The surface in play is a largely nonpolar patch of beta strands, rimmed by loops rich in proline and glycine, on a DUF4115 domain-containing protein from a Planctomycetota bacterium. A designed nanobody covers it with its three CDR loops and part of its framework. Every structure here is predicted, and every outcome is computed from those models rather than measured.

The target sequence is: MTPSLDPPIRAPSTVMEGGTLVVETAAGVKEVTIAIPGGGTRRVRVSNGRAEFLLPPGVRGGTPIFVGDGTKPVPFTTTVMVVGSP

The starting nanobody is: QVQLVESGGGLVQTGGSLRLSCAASGRTSSIAVVGWFRQAPGKEREFVSSINWSSGTTFYANSVKGRFTISRDNAKNTVYLQMNSLKAEDTAVYYCAAFSLSYYSSSWGGPAAYWGQGTQVTVSS

Predicted complex (target, then binder):
Amino acid sequence: MTPSLDPPIRAPSTVMEGGTLVVETAAGVKEVTIAIPGGGTRRVRVSNGRAEFLLPPGVRGGTPIFVGDGTKPVPFTTTVMVVGSP
Amino acid sequence: QVQLVESGGGLVQTGGSLRLSCAASGRTSSIAVVGWFRQAPGKEREFVSSINWSSGTTFYANSVKGRFTISRDNAKNTVYLQMNSLKAEDTAVYYCAAFSLSYYSSSWGGPAAYWGQGTQVTVSS
């Protein structure tokens, strides 16, 4: 089923406001894209199968972040939900 | 573009229930996440619940877990928020938001957020 797939990127389902999002990648992925509603899209280099992205100020809980592998015409994407501090 | 219309708000007693609806129209094929947010007088807008359109994965703020349930009707492009065991603290304007992602490679193809006009929920004792 779904667990048998080897997606090009893996990300946690959530990240805290102000936290660092760590994305793991398959071999051969050089860059990930991080798209934030209203905040544009960033490209983050992959090093040793990982890309790290510090959330900018103002990205509040409830915001979905879309992480993509940059392939065209339609990238593989996964969603990370920003959660607020307690 | 995406247009959202909330409905189902109203006045209800503590302990009661309401079901909110969020009907999406327009370019709905690009919708990735739909969420519910609320804003009480004098407070900042806060997250309530969300649902991922493709996976069906749901999230809830701690203050509503076990009382509110988000769901969707794929055939109607509609998202629901079932609110049970309502408390005075739930009084707010409830907003639906749709977060879409463009698959185009243009430089301005990043994700967009669309908001409805809101529906009032008032919980009285």

Residues are numbered sequentially along each chain, without an antibody numbering scheme. At the start, CDR1 residues A32 and V33 lie against target F66, while CDR3 spreads from target P37 across to P75. CDR2 residue F59 covers target T14 and M81, and framework E44 forms a salt bridge with target R60. All substitutions are in the binder, and each candidate is compared with the parent sequence, the best design up to that point.

What happens when L101R+S105D puts charges into CDR3? The modelled interface deteriorates sharply, and the binder cannot be placed reliably. L101 rests on target F66 and T77, whereas S105 only grazes target K72. Arginine on a hydrophobic patch is the likelier problem, though the pair does not separate the two effects.

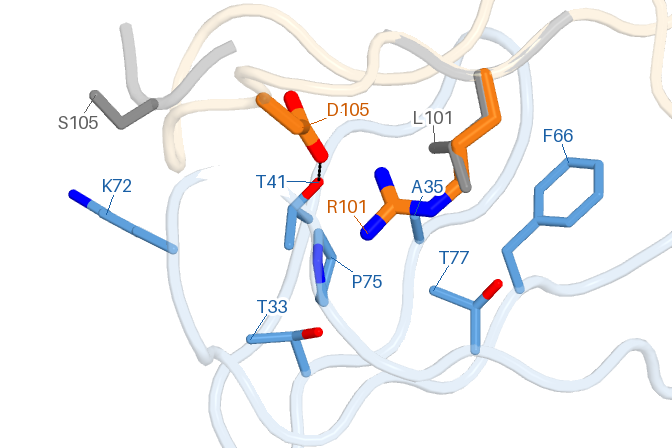
L101R+S105D near target F66, K72 and T77, with old side chains in gray, new ones in orange and target residues in blue. Here and below, any dashes link polar atoms that lie close in one sampled model; the text counts only contacts that most of the models share.

How does the same loop respond to S105G+S106G? The modelled interface improves, and this candidate becomes the parent sequence. The light touch on target K72 passes from position 105 to 106, which also brushes target P73. Binder P111 gains target G40 and T41 but leaves F66, and binder L101 loses target T77. Glycine allows backbone angles that serine disfavors, which may let the loop settle differently.

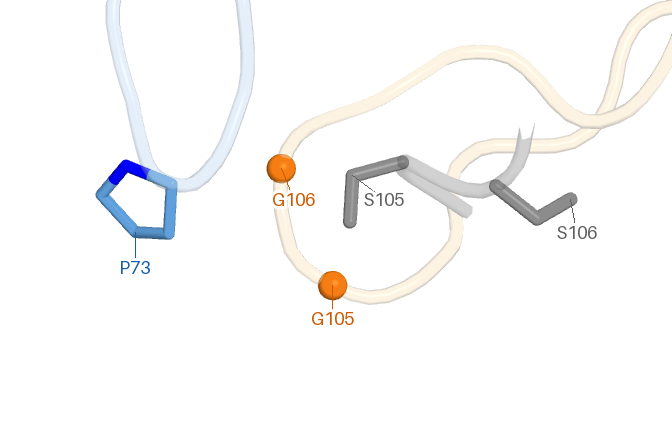
S105G+S106G beside target P73, with the earlier binder overlaid on the new pose.

What comes of a smaller aromatic ring in CDR3, W108F? The substitution is predicted to be damaging in this parent sequence. Phenylalanine keeps the tryptophan's contacts, including target A35, F66 and T77, and adds target T41, which binder P111 loses. So small an exchange does not clearly explain the result.

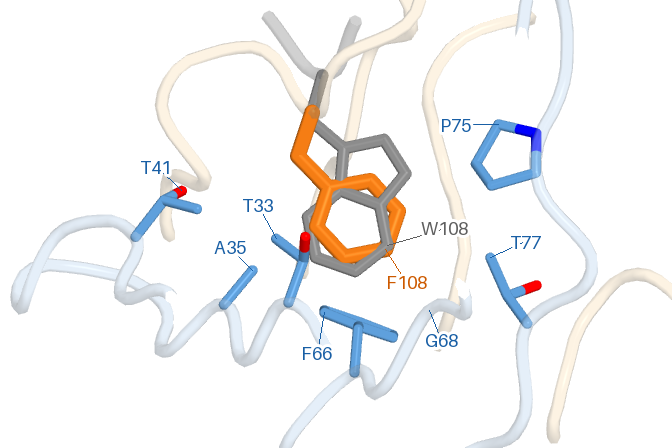
W108F among target T33, A35, T41, F66 and T77.

And if two CDR3 rings are replaced, with F99D+W108L? The modelled interface deteriorates severely, leaving no dependable binding arrangement. F99 normally lies against target P37 and P64, and W108 spans the strands around target F66. Aspartate brings charge to a nonpolar site and leucine offers less surface than tryptophan, so either could contribute.

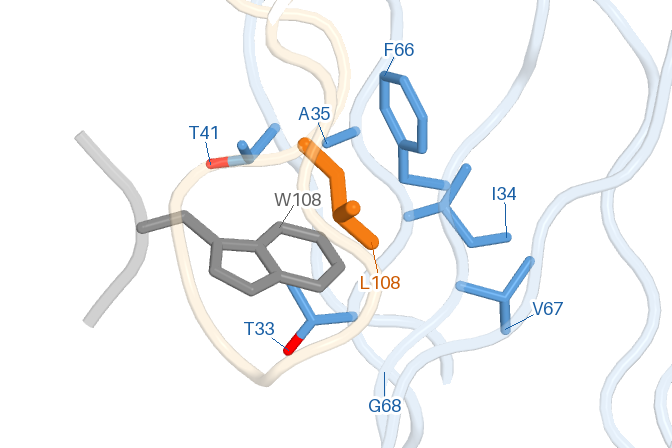
W108L overlaid on the earlier pose, near target T33, A35 and F66.

How does V33L+S50D+F59Y fare in CDR1 and CDR2? It is predicted to be highly damaging, and the binder's position becomes uncertain. In the parent sequence, V33 meets target P64, F59 covers target T14 and M81, and S50 just reaches that methionine. Extra bulk or an acid beside methionine could be responsible.

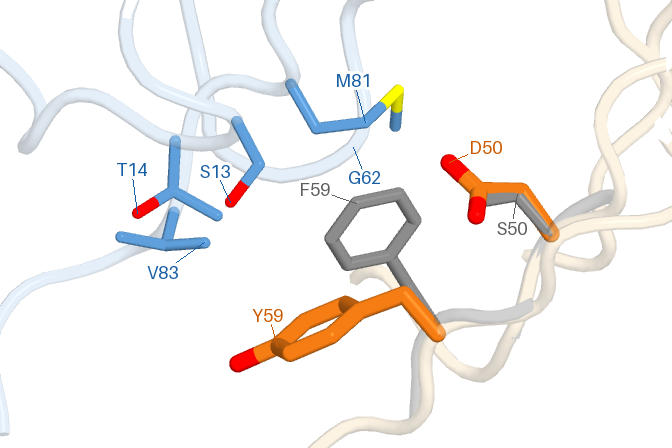
S50D and F59Y overlaid on the earlier pose, near target S13, T14 and M81.

Does Y104S, which removes another CDR3 ring, make a difference? It is predicted to be tolerated, leaving the interface about level, and is not carried forward here. Neither tyrosine nor serine holds a lasting contact with the target, which probably explains the indifference.

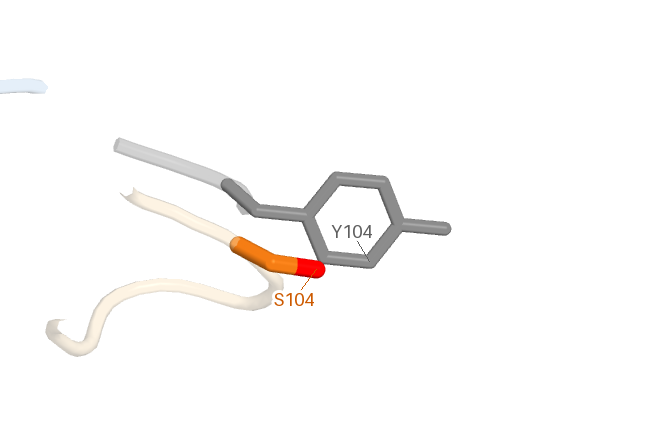
Y104S, with no target residue close enough to draw.

What about P111A, farther along CDR3? This substitution is predicted to be advantageous and joins the parent sequence. Alanine keeps target A35 and P37 and the backbone-to-backbone hydrogen bond with target G38, while trading target I36, G40 and T41 for F66. Removing the proline ring frees the backbone, so the benefit may come from a more comfortable fit.

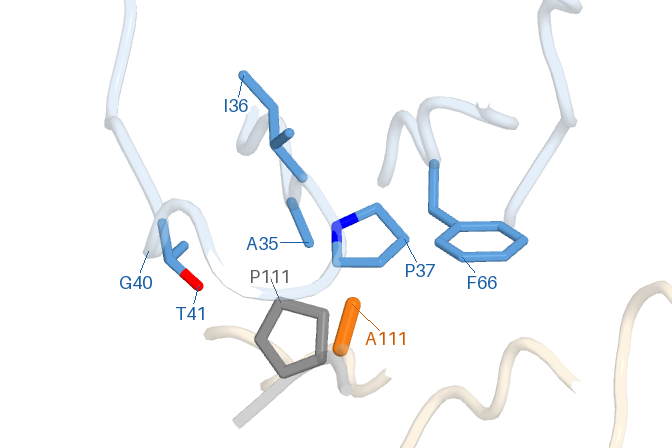
P111A beside target A35, P37, T41 and F66.

What do the larger CDR3 side chains of Y103W+A113F bring? The modelled interface deteriorates greatly, and the binder adopts a different pose. Position 103 leaves target P75 for T71 and K72, while position 113 goes from skimming target P37 to pressing against P37 and F66. The added bulk may be hard to accommodate in the original arrangement.

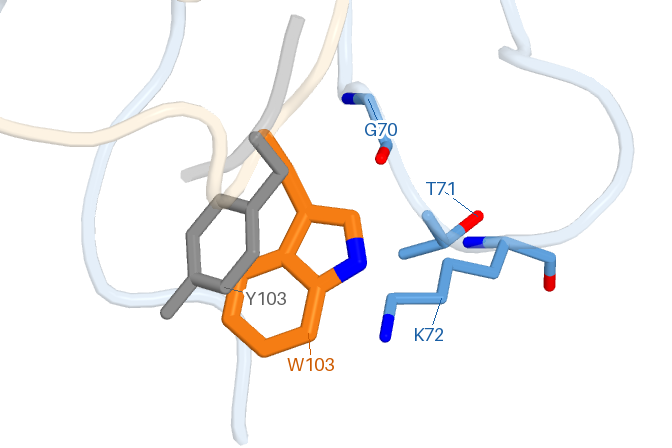
Y103W near target G70, T71 and K72, with the earlier binder overlaid on the new pose.

Where does V33A+G109Q+G110T lead? The combination is predicted to be damaging. In CDR3, Q109 keeps the backbone hydrogen bond to target T41, adds hydrogen bonds to target T33 and T77, and reaches target P75. Position 110 still grazes target T41, and A33 in CDR1 still meets target P64. These contacts do not explain the decline, a reminder that extra hydrogen bonds guarantee nothing.

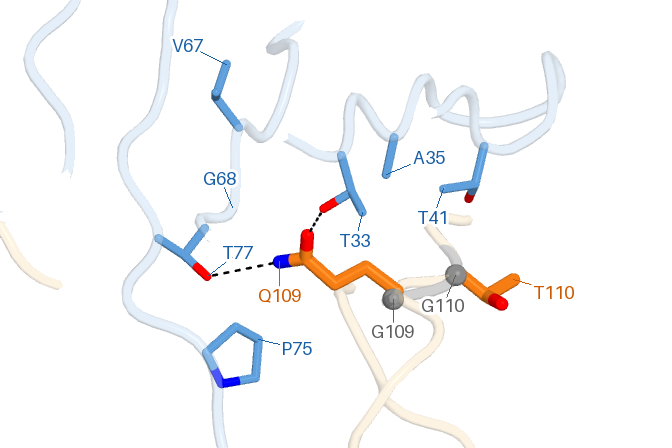
G109Q and G110T near target T33, T41, P75 and T77.

How does CDR3 take F99R+Y103H+G109P? The predicted damage is severe, with no trustworthy placement of the binder. At stake are F99 against target P37 and P64, Y103 against target P75, and the backbone hydrogen bond from G109 to target T41. Charge between the target's prolines and a stiffened backbone at 109 are both plausible causes.

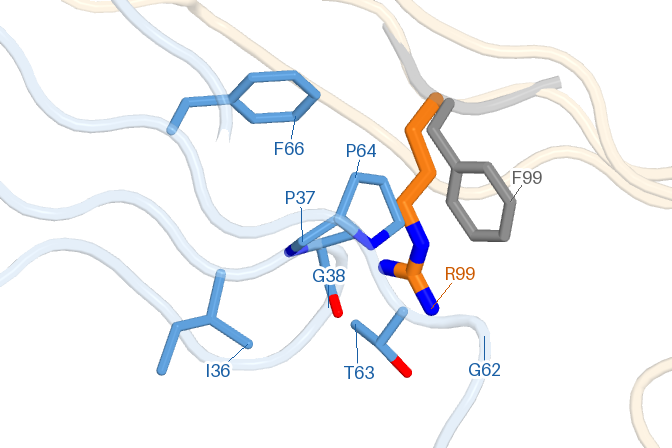
F99R overlaid on the earlier pose, near target P37, P64 and F66.

What is the effect of A32P+N52D, in CDR1 and CDR2? The modelled interface deteriorates markedly. Yet position 32 still lies against target F66, and position 52 still lightly touches target T79, so the contacts offer no explanation. Proline's backbone restriction or the new negative charge may carry a hidden cost.

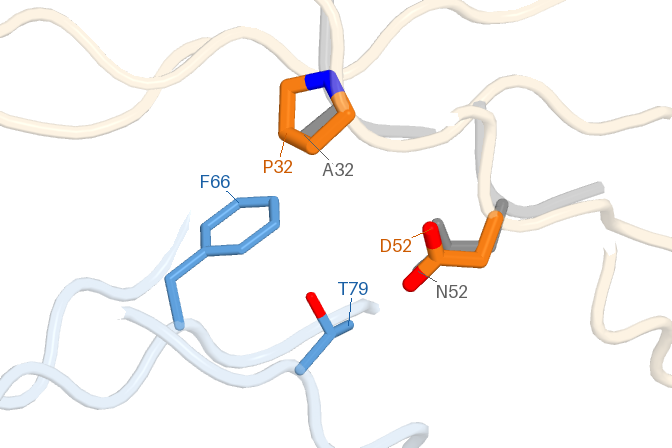
A32P+N52D beside target F66 and T79.

Suppose three side chains grow together, as in S50T+L101F+Y103W? The modelled interface deteriorates. T50 in CDR2 sits more firmly against target M81 than serine does. In CDR3, F101 and W103 keep target F66 and P75 respectively, and both add target T77. Crowding around that threonine is conceivable, but the added contacts alone do not account for the outcome.

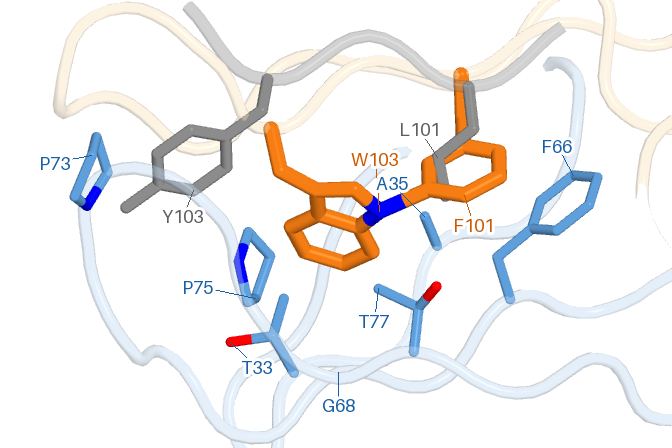
L101F and Y103W near target F66, P75 and T77.

What does L101K+S107H do in CDR3? It is predicted to be damaging, and the pose shifts. Lysine gives up the leucine's contact with target F66, histidine loses the serine's faint touch on target K72, and binder W108 lets go of target T33. A charged side chain is probably a poor replacement for leucine against an exposed hydrophobic patch.

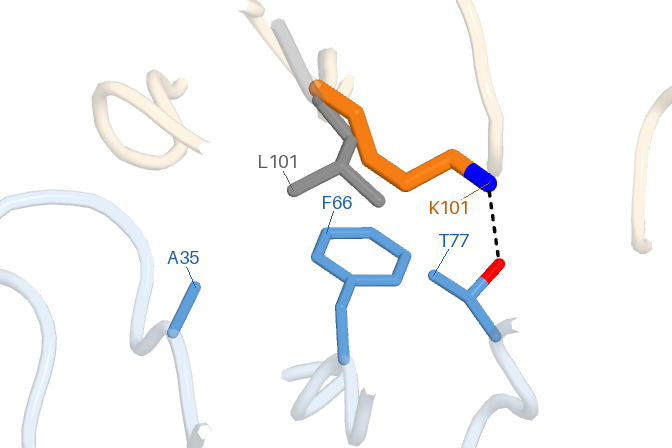
L101K near target A35, F66 and T77.

And S50E+F99D+S107F, spanning CDR2 and CDR3? Here the modelled interface deteriorates drastically, and no convincing complex emerges. Acids replace the serine near target M81 and the ring against target P37 and P64, while a bulky ring replaces the serine near target K72. The earlier candidate carrying F99D ends the same way, which casts suspicion on that substitution without isolating it.

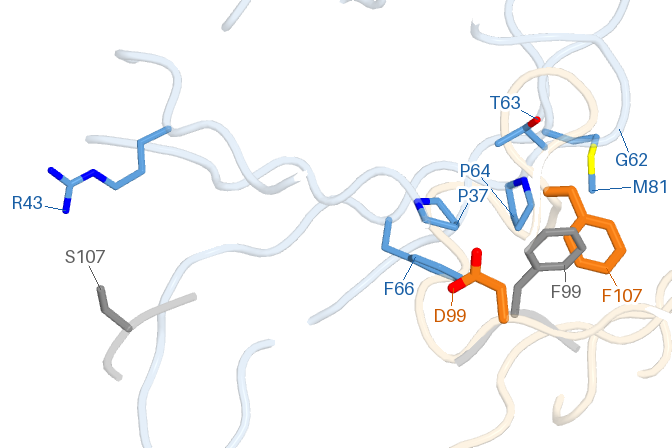
F99D and S107F overlaid on the earlier pose, with target P37, R43, P64 and F66.

How does S50A+Y103E turn out in the same two loops? The pair is predicted to be damaging. Alanine skims target M81 as serine does, and glutamate still lies against target P75, so no lost contact accounts for the result. A flexible, charged side chain may suit that proline less well than tyrosine's flat ring, though a cost from S50A cannot be excluded.

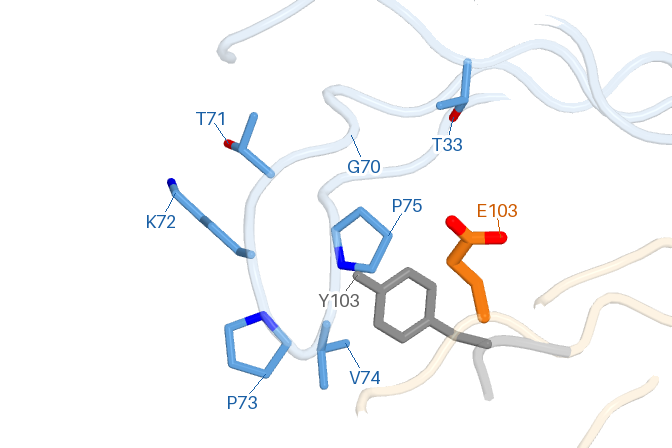
Y103E near target K72, P73, V74 and P75.

What if F99M changes a CDR3 side chain but keeps it hydrophobic? On its own, it is predicted to be severely damaging, and the binder has no reliable placement. Phenylalanine lies against target P37 and P64, whereas methionine is flexible and lacks a flat face. Since proline rings stack well on aromatic rings, this site seems to call for phenylalanine's shape as well as its nonpolar character.

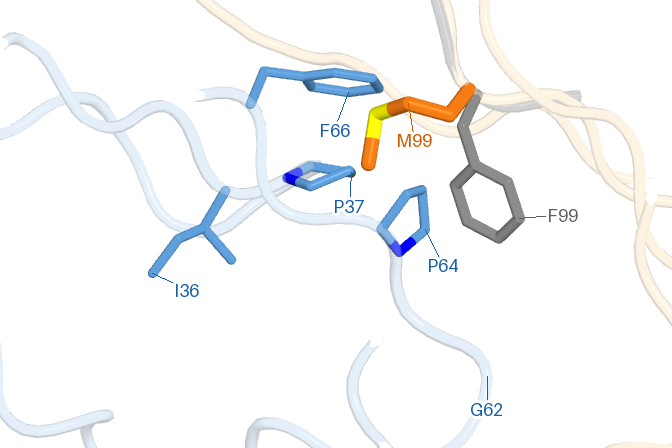
F99M overlaid on the earlier pose, near target P37, P64 and F66.

What does L101K do by itself? The modelled interface deteriorates steeply, and the binder moves on the target. Position 101 again loses target F66, while binder F59 comes away from target T14 and binder W108 from target T33. Lysine alone is therefore enough to do harm, which suggests that the leucine helps hold the wider interface in place. Why the decline is milder alongside S107H is unclear.

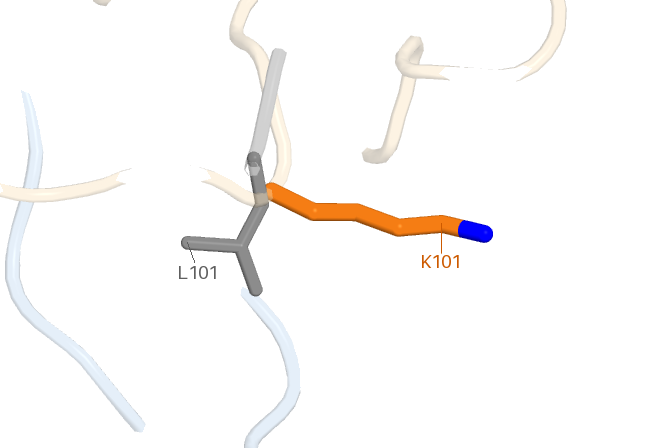
L101K, with the earlier binder overlaid on the new pose and no target residue close enough to draw.

What happens when a CDR1 substitution joins two familiar ones, in V34M+Y104S+W108F? The modelled interface improves, and all three enter the parent sequence. Binder positions 34 and 104 make no lasting contact before or after. The parent's W108 now rests only on target T33 and T41, whereas F108 covers target T33, I34, A35, F66, V67, G68 and T77. That broader seat may explain the gain. Since W108F alone is predicted to be damaging in an earlier parent, any benefit from it presumably depends on P111A or its two companions, and no single substitution can take the credit.

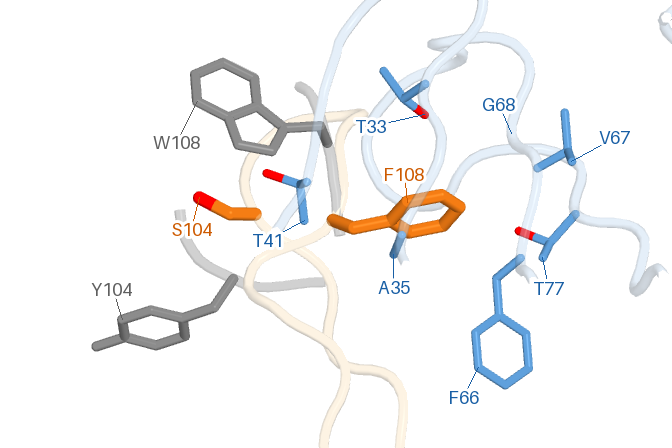
W108F and Y104S, with target T33, A35, F66, G68 and T77.

Where does S50D+Y103Q+G106Y take the design? It is predicted to be highly damaging, and the binder sits in a different orientation. D50 leaves target M81 for P12 and S13, forming hydrogen bonds to target S13 and T14. Position 103 loses target V74 and P75, and position 106 moves from the loop around target K72 to graze P64 and T79. The new polar contacts apparently do not make up for the displaced CDR3 loop.

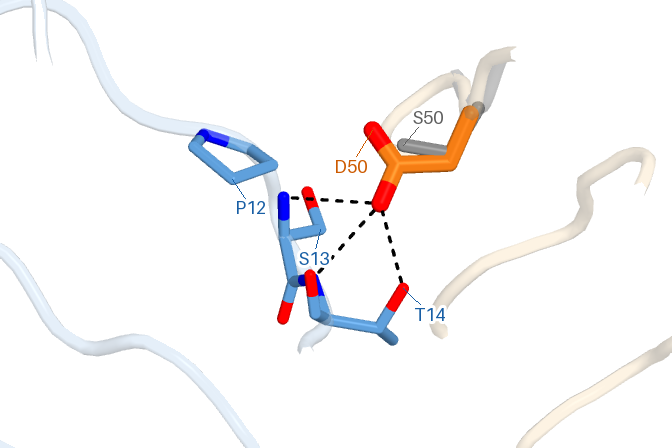
S50D near target P12, S13 and T14, with the earlier binder overlaid on the new pose.

The best design overall carries V34M+Y104S+S105G+S106G+W108F+P111A. Its interface is confidently modelled and is predicted to be far better than the starting one.

Its sequence is: QVQLVESGGGLVQTGGSLRLSCAASGRTSSIAVMGWFRQAPGKEREFVSSINWSSGTTFYANSVKGRFTISRDNAKNTVYLQMNSLKAEDTAVYYCAAFSLSYSGGSFGGAAAYWGQGTQVTVSS

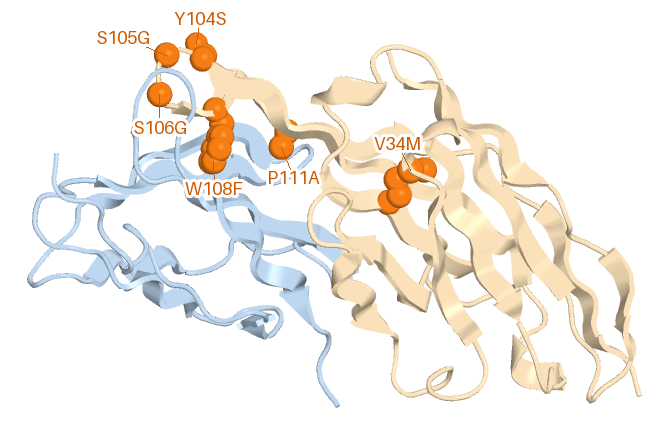
The whole final complex, with the target in pale blue, the binder in pale orange and the side chains that differ from the start as orange spheres.

Against this target, the predictions favor well-fitted nonpolar side chains around F66 and the nearby prolines. The clearest needs are an aromatic ring at binder position 99, against target P37 and P64, and a leucine-like side chain at 101, against target F66. They also favor tyrosine at 103 beside target V74 and P75, and an aromatic ring at 108 across the strands, with the choice of phenylalanine or tryptophan depending on the surrounding sequence. Small residues suit the rest of CDR3, notably the glycine pair at 105 and 106 and alanine at 111, which keeps its backbone hydrogen bond with target G38.

Outside CDR3, the best model keeps binder A32 and V33 on target F66, binder F59 on target T14 and M81, framework F37 and F47 on target G62, and the salt bridge from binder E44 to target R60. The predictions argue against methionine at 99 and charge at 99 or 101. Acids at 50, tryptophan at 103 and new prolines also look unfavorable, though they appear only in combinations. Extra contacts from larger or more polar side chains are no assurance of a better modelled interface.